The target is an ASCH domain-containing protein from Bacteroidales.

Target sequence: MKQIVLPLASRFPVGHLKKGQITGFPEKVIKGTKIHTFREDPGKWAYNVELINSHDAELSIRRWIGRPYHTPQLEVKRLKKIGIQQVQMTWESDIEQPTVFIDGKRILNVEQLAANDGMTLDDFVSWFFKTSDTFEGVIIHFTDFRY

Starting binder sequence: MLKERFEELLKQLEEIGEKYEEAKEDNKEELMNALREFYKENEDFFEYLKKKKGDDYLDAVVYGKGDRAPDDPKDYLDKFYKNLAKARKEVLSE

Predicted complex (target, then binder):
Amino acid sequence: MKQIVLPLASRFPVGHLKKGQITGFPEKVIKGTKIHTFREDPGKWAYNVELINSHDAELSIRRWIGRPYHTPQLEVKRLKKIGIQQVQMTWESDIEQPTVFIDGKRILNVEQLAANDGMTLDDFVSWFFKTSDTFEGVIIHFTDFRY
Amino acid sequence: MLKERFEELLKQLEEIGEKYEEAKEDNKEELMNALREFYKENEDFFEYLKKKKGDDYLDAVVYGKGDRAPDDPKDYLDKFYKNLAKARKEVLSE
Repeated sequence: MKQIVLPLASRFPVGHLKKGQITGFPEKVIKGTKIHTFREDPGKWAYNVELINSHDAELSIRRWIGRPYHTPQLEVKRLKKIGIQQVQMTWESDIEQPTVFIDGKRILNVEQLAANDGMTLDDFVSWFFKTSDTFEGVIIHFTDFRY
Repeated sequence: MLKERFEELLKQLEEIGEKYEEAKEDNKEELMNALREFYKENEDFFEYLKKKKGDDYLDAVVYGKGDRAPDDPKDYLDKFYKNLAKARKEVLSE
């Protein structure tokens, strides 16, 4: 059975206000409080979702023991079914929260969107909009929840 | 000494890239292991960079400025090589 690897960031990355601090993402995925993740390559993930949902592959959600690519990975969870939705987000510093569209539908509760991704709203904004005003990509769903 | 070390590291990354140039999905684990062993074998050099230039500079060499680690090990290798070559120019021109 082919595995498709999805690594989780164990620490907030370079450029984040909390750089180097522990995200807790692996534990949150295990507990079911982080129910999705965002990725930028929609073509790649559309193909991967097709393989997984046709049972030609499984998703291996992993974490790095330490620094990425300098340490081994550990599998956090394995999934035989995932979901995918298109997402577009914009943020300007003079507004309280990002403007978010998922599959063309405007999402009003962005604090809950961030919580579903395992973050506070502030950490979510710092993650996606420190060096860019926009994000376009996909949501990879770990559960049956959909927006 | 430092110039020679940079040249040795870049050559090692080139050899890894050549070995896995056509790596398929099932060879990506082997590429990740090769990259991990590369770092482990040269840890003294990367600790030197960290001490001399700071942890943010080391992170920028390894992962790129403002970026998280790429999900794909081939993308990581390409970025790491490019950043290390840039670091060689910056450090040796001082």

All structures and binding effects described here are computed predictions, not measurements.

## Candidate 1: Asp59Leu

The starting binder is the first parent, meaning the best design so far. Its Asp59, in helix 3, touches target Val14 and forms salt bridges with target Lys19 and Arg67. Asp59Leu scores far below the parent. No reliable binding pose emerges, probably because leucine cannot pair with these basic residues.

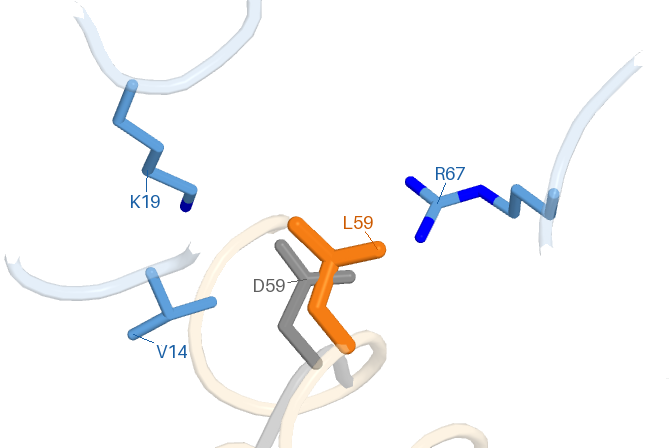
Asp59Leu is overlaid on the parent's pose, with the old side chain gray, the new one orange, and target Val14, Lys19 and Arg67 blue. Here and below, any dashes link polar atoms that lie close in one sampled model; a bond that most other predictions lack is treated as absent in the text.

## Candidate 2: Asp56Leu + Asp59Met

These mutations replace the same Asp59 and its helix neighbor Asp56, which also pairs with target Lys19. The candidate greatly underperforms in silico. Its placement is uncertain, plausibly because two hydrophobic side chains leave the target's charges uncompensated.

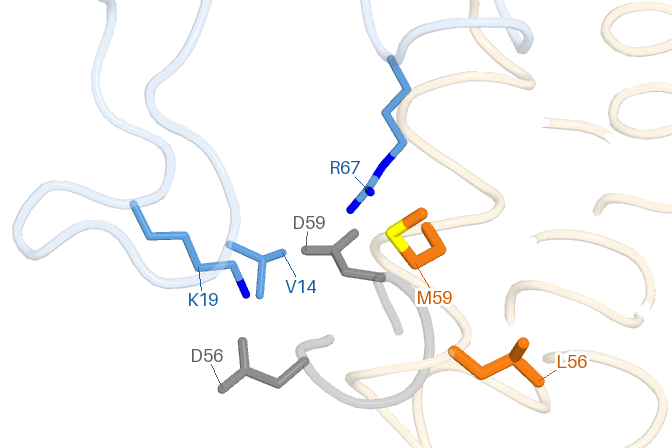
Asp56Leu + Asp59Met is overlaid on the parent's pose beside target Val14, Lys19 and Arg67.

## Candidate 3: Asp55Gln + Asp71Val

Binder Asp55, in helix 3, pairs with target Arg67. The binder's loop residue Asp71 touches target Pro7, forms a salt bridge with target Arg39 and makes a backbone hydrogen bond to target Tyr69. The predicted effect is strongly negative, with no well-defined complex. Lost charge pairing is a likely cause, though neither mutation is isolated.

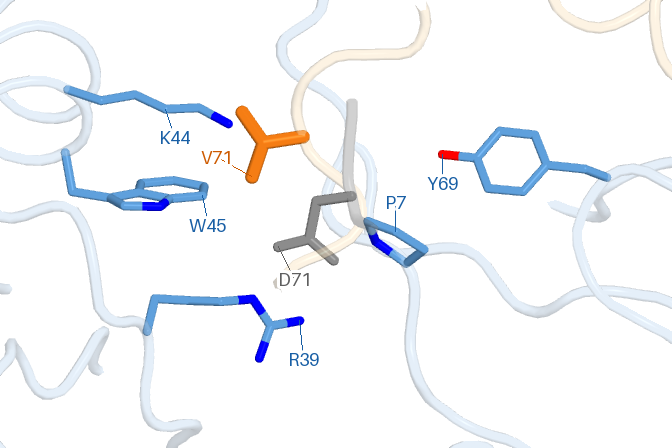
Asp71Val is superimposed on the parent's pose near target Pro7, Arg39 and Tyr69.

## Candidate 4: Asp55Glu + Asp59Phe

Both binder aspartates pair with target Arg67, and Asp59 also reaches target Val14 and Lys19. This candidate is a much poorer predicted binder and cannot be docked reliably. Glutamate keeps its charge, so suspicion falls on the loss of Asp59, as in candidates 1 and 2.

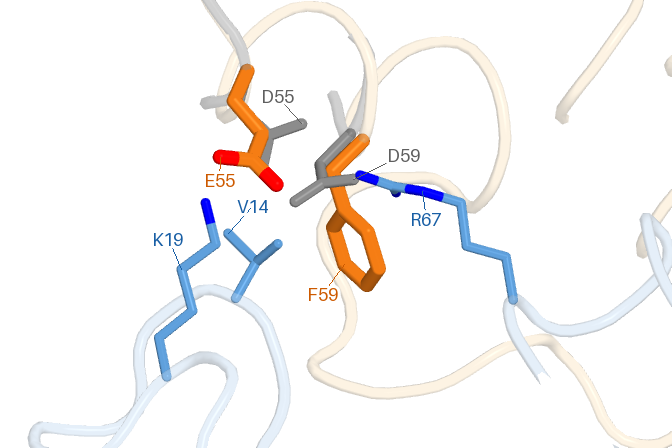
Asp55Glu + Asp59Phe is overlaid on the parent's pose with target Val14, Lys19 and Arg67.

## Candidate 5: Met32Ser + Ala69Tyr

Met32, in binder helix 2, lies against target Trp64, Tyr69 and Gln73, while the binder's loop residue Ala69 meets target Pro68 and Tyr69. The pair is predicted to destabilize the complex severely, and no dependable pose remains. Serine may give up hydrophobic contact, tyrosine may crowd the loop, or both.

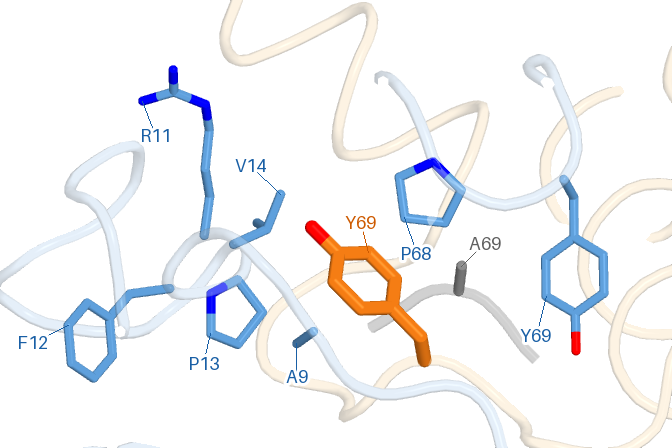
Binder mutation Ala69Tyr is shown with target Pro13, Val14, Pro68 and Tyr69.

## Candidate 6: Leu35Phe

Leu35, in binder helix 2, only grazes target Tyr69. With phenylalanine here, the candidate scores far below the parent. Its binding mode is unresolved, and so slight an original contact does not explain the drop.

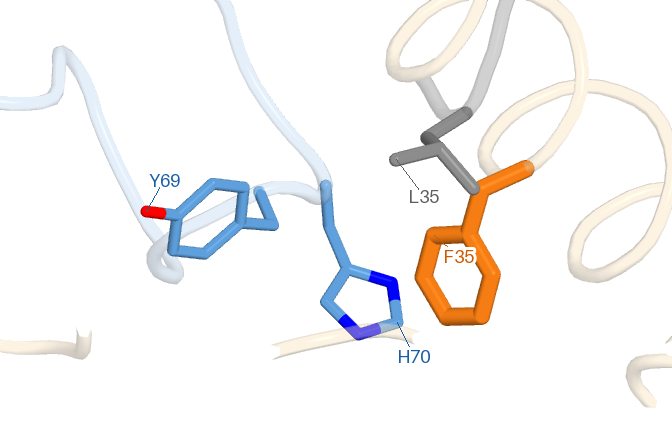
Leu35Phe appears beside target Tyr69 and His70.

## Candidate 7: Glu29Trp + Met32Tyr

In binder helix 2, Glu29 forms a salt bridge with target Arg62, and Met32 rests on target Trp64, Tyr69 and Gln73. The double aromatic replacement underperforms heavily in silico and yields no trustworthy pose. Possible causes are the lost charge pair and rigid rings fitting less well than flexible chains.

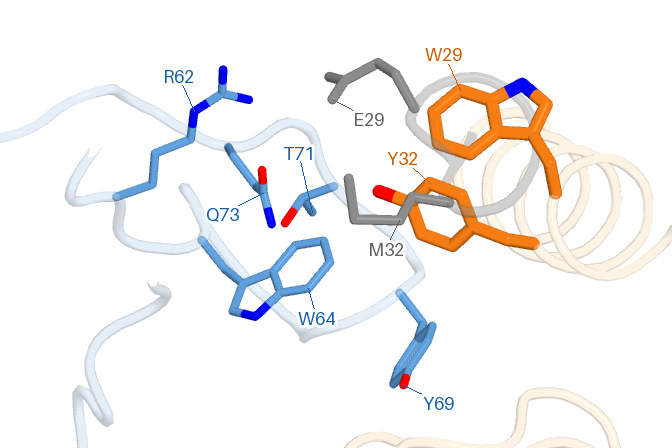
Glu29Trp + Met32Tyr is drawn with target Arg62, Trp64, Tyr69 and Gln73.

## Candidate 8: Tyr63Trp + Pro73Phe

Tyr63, in binder helix 3, lies against target Pro68 and hydrogen-bonds to its backbone. Pro73, in binder helix 4, brushes target Tyr69. The predicted effect is sharply negative, leaving the interface undefined. Tryptophan lacks tyrosine's hydroxyl and phenylalanine removes proline's backbone restraint, and either could matter.

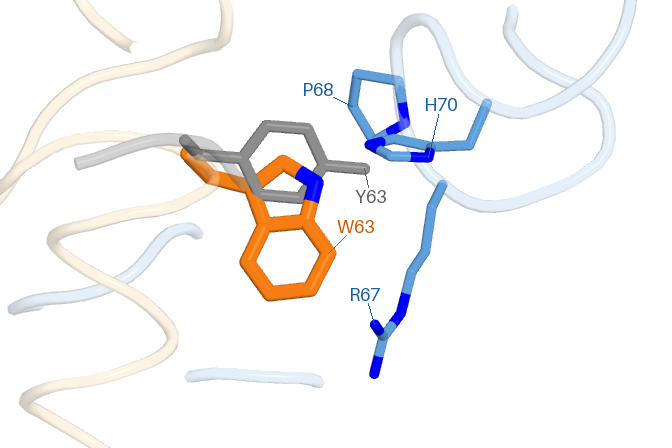
Tyr63Trp is shown near target Arg67, Pro68 and His70.

## Candidate 9: Gly66Tyr + Tyr76Met

The binder's loop residue Gly66 scarcely reaches target Val14. Its Tyr76, in helix 4, contacts target Tyr69 and hydrogen-bonds to target His70. The result is a far poorer predicted binder with no settled placement. The loop may need glycine's backbone freedom, or position 76 an aromatic ring.

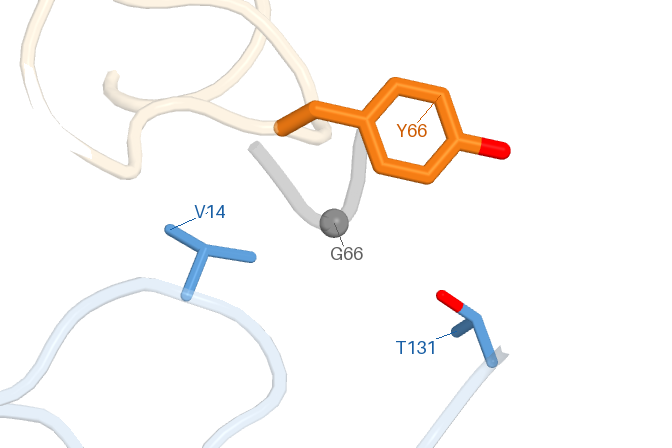
Gly66Tyr is overlaid on the parent's pose near target Val14 and Thr131.

## Candidate 10: Asp55Thr

Here binder Asp55, a salt-bridge partner of target Arg67, changes alone. The candidate scores below the parent, and its pose is uncertain. Threonine removes a negative charge near a basic patch, and its branched side chain may also suit the helix poorly.

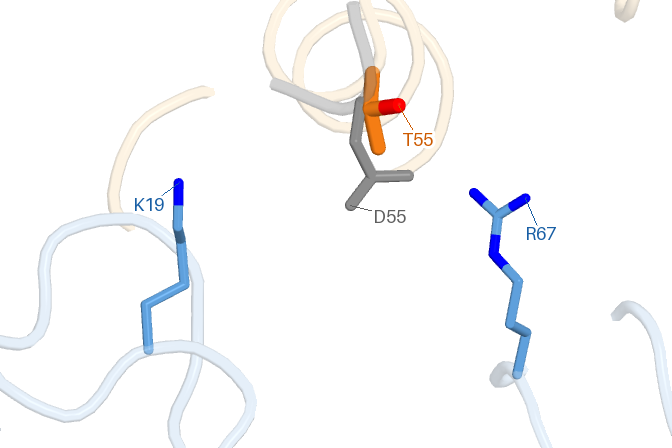
Asp55Thr appears with target Lys19 and Arg67.

## Candidate 11: Tyr39Phe + Asp55Glu

Tyr39, in binder helix 2, rests against target His70, and binder Asp55 pairs with target Arg67. This candidate greatly outperforms the parent in silico and becomes the new parent.

Binder Phe39 contacts both Tyr69 and His70 of the target, whereas Glu55 gives up the salt bridge and merely grazes target Lys19. Target His70 now hydrogen-bonds to binder Tyr63 instead of Tyr76 and largely loses contact with binder Val62. Removing the hydroxyl may let the ring at position 39 settle against the target's rings, but neither mutation is tested alone.

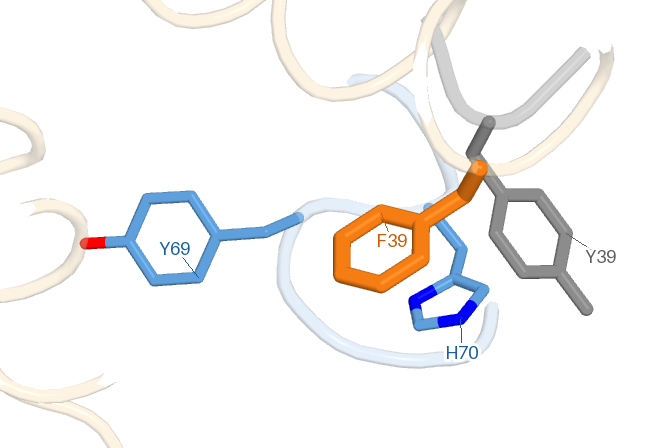
Tyr39Phe is shown against target Tyr69 and His70.

## Candidate 12: Arg68Val + Tyr76Val

In the new parent, loop residue Arg68 lies on target Trp127, close to the like charge of target Arg39, and binder Tyr76 touches target Tyr69. The valines are predicted to destabilize the complex greatly, and no reliable pose is found. They may be too short to reach these aromatic partners, outweighing any relief of charge repulsion.

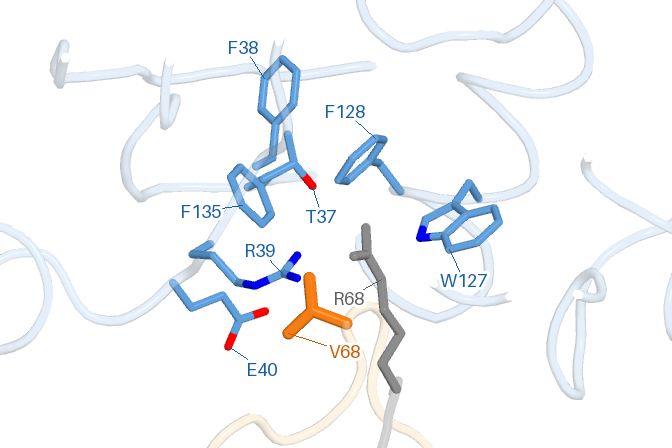
Arg68Val is drawn among target Arg39, Trp127 and Phe128.

## Candidate 13: Met32Trp + Arg36Asp

Along binder helix 2, Met32 covers target Trp64, Tyr69 and Gln73, and Arg36 lies across target His70, Thr71 and Pro72. The candidate scores far below the parent, without a clear binding mode. Tryptophan may be too bulky, and aspartate too short to replace arginine's packing surface.

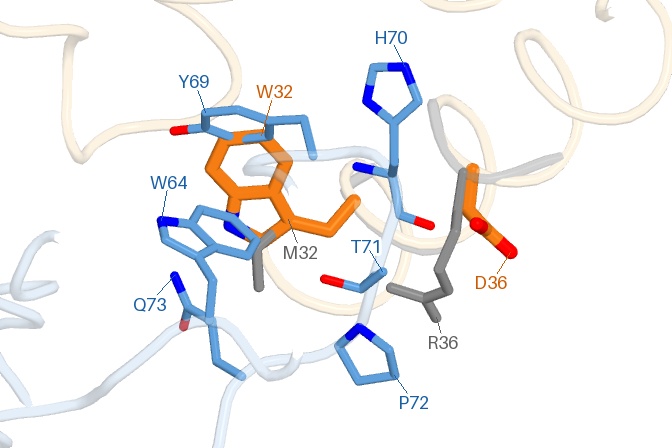
Met32Trp + Arg36Asp is overlaid on the parent's pose with target Trp64 and Tyr69 through Gln73.

## Candidate 14: Val62Tyr

Val62, in binder helix 3, makes only glancing contact with target His70. The predicted effect of tyrosine is positive, and the mutation is carried forward. The new ring lies against target Arg67 and His70, probably covering surface that valine cannot reach. Binder Tyr63 gains contact with target Arg67, and binder Arg68 with target Ala9 and Arg39. Meanwhile, binder Asp59 loses its salt bridge to target Lys19, and Tyr63 its hydrogen bond to target His70.

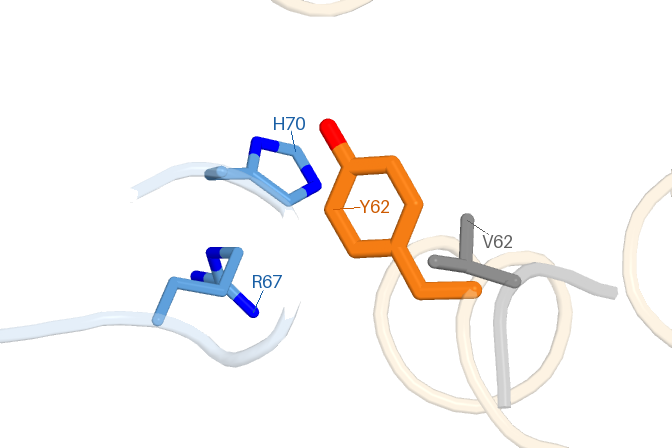
Val62Tyr appears beside target Arg67 and His70.

## Candidate 15: Ala69Pro

The binder's loop residue Ala69 sits against target Pro68 and Tyr69. Proline here scores about level with the parent, which is retained. It keeps both contacts, suggesting that either compact side chain fits. Binder Asp59 regains its salt bridge to target Lys19, while binder Arg68 loses contact with target Ala9.

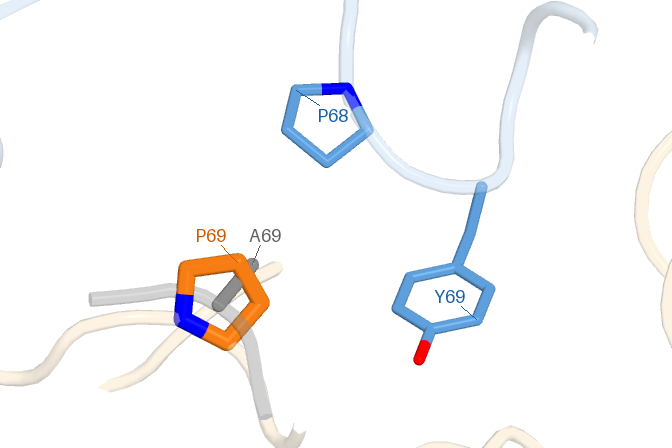
Binder mutation Ala69Pro is shown with target Pro68 and Tyr69.

## Candidate 16: Tyr63Lys + Tyr76Phe

Binder Tyr63 contacts target Arg67 and Pro68 and hydrogen-bonds to the latter's backbone, while binder Tyr76 meets target Tyr69. The candidate is a poorer predicted binder. Phe76 preserves its contact but Lys63 finds no stable partner, making position 63 the likelier cause. A new salt bridge from binder Glu55 to target Arg67 and closer contact between binder Pro73 and target Tyr69 apparently do not compensate.

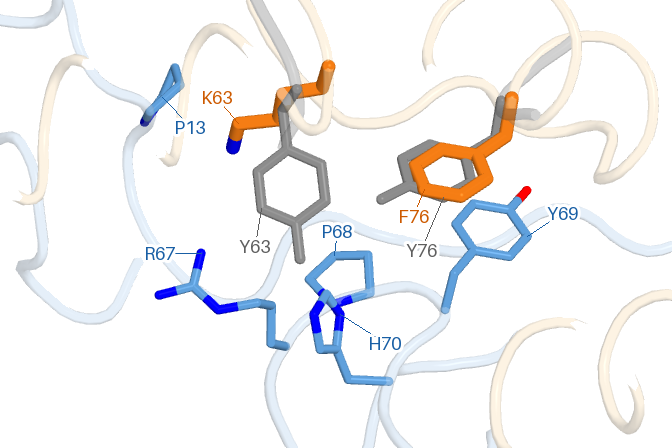
Tyr63Lys + Tyr76Phe is drawn with target Arg67, Pro68, Tyr69 and His70.

## Candidate 17: Ala60Val + Asp67Gly

Ala60, in binder helix 3, has no consistent target contact, and the binder's loop residue Asp67 skims target Pro13, Val14 and Lys130. The candidate outperforms the parent in silico, and both mutations are kept.

Both new residues lightly touch target Val14, and Gly67 also brushes target Pro13. The larger changes are nearby: binder Gly66 gains a backbone-to-backbone hydrogen bond with target Gly15, and binder Arg68 leaves target Ala9 and the like-charged Arg39 to contact target Pro13 and hydrogen-bond to the backbone of target Trp127. Glycine may let the loop rearrange, although its effect cannot be separated from valine's.

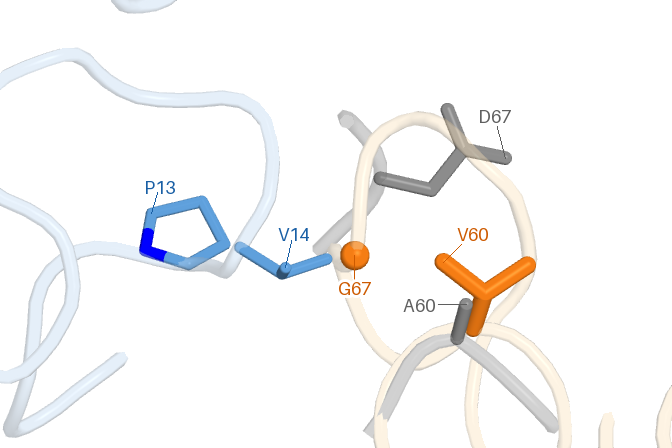
Ala60Val + Asp67Gly appears near target Pro13 and Val14.

## What the target wants from a binder

Candidate 17 is the best predicted binder overall. It carries Tyr39Phe + Asp55Glu + Ala60Val + Val62Tyr + Asp67Gly and scores far above the starting design, with a confidently modelled interface.

Final binder sequence: MLKERFEELLKQLEEIGEKYEEAKEDNKEELMNALREFFKENEDFFEYLKKKKGEDYLDVVYYGKGGRAPDDPKDYLDKFYKNLAKARKEVLSE

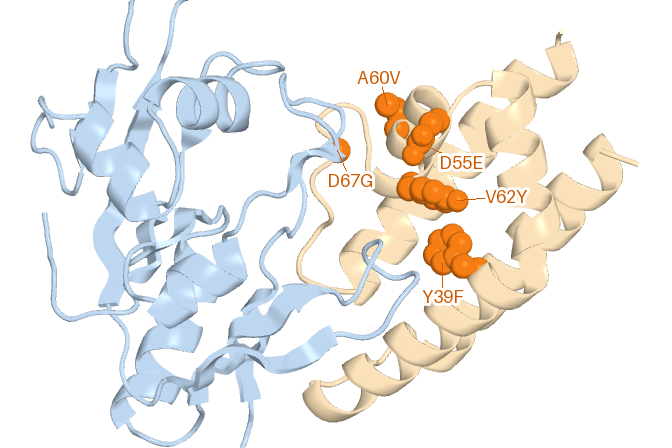
The final complex shows the target in pale blue, the binder in pale orange, and side chains that differ from the start as orange spheres.

The predictions favor a binder that surrounds the target loop from Arg67 to Pro72 with closely fitted side chains. On the binder, this means aromatic rings at positions 39, 62, 63 and 76, flexible methionine at 32, long arginine at 36, and compact alanine or proline at 69. Only Tyr62 has a predicted gain shown by a single mutation.

Around this core, the predictions favor acidic binder residues opposite basic target residues: Glu29 with Arg62, Asp56 with Lys19, Asp59 with Arg67, and Asp71 with Arg39. The evidence is clearest for Asp59. They also favor glycines at binder positions 66 and 67, the latter tested only with Val60, in a loop that makes backbone hydrogen bonds and places Arg68 on target Trp127.

The changes to avoid in the binder are hydrophobic replacements for the paired acids, threonine at 55, phenylalanine at 35, serine or large rings at 32, and loss of Tyr63. The last two cautions, like those for most of the acids, rest on paired mutations and are less certain.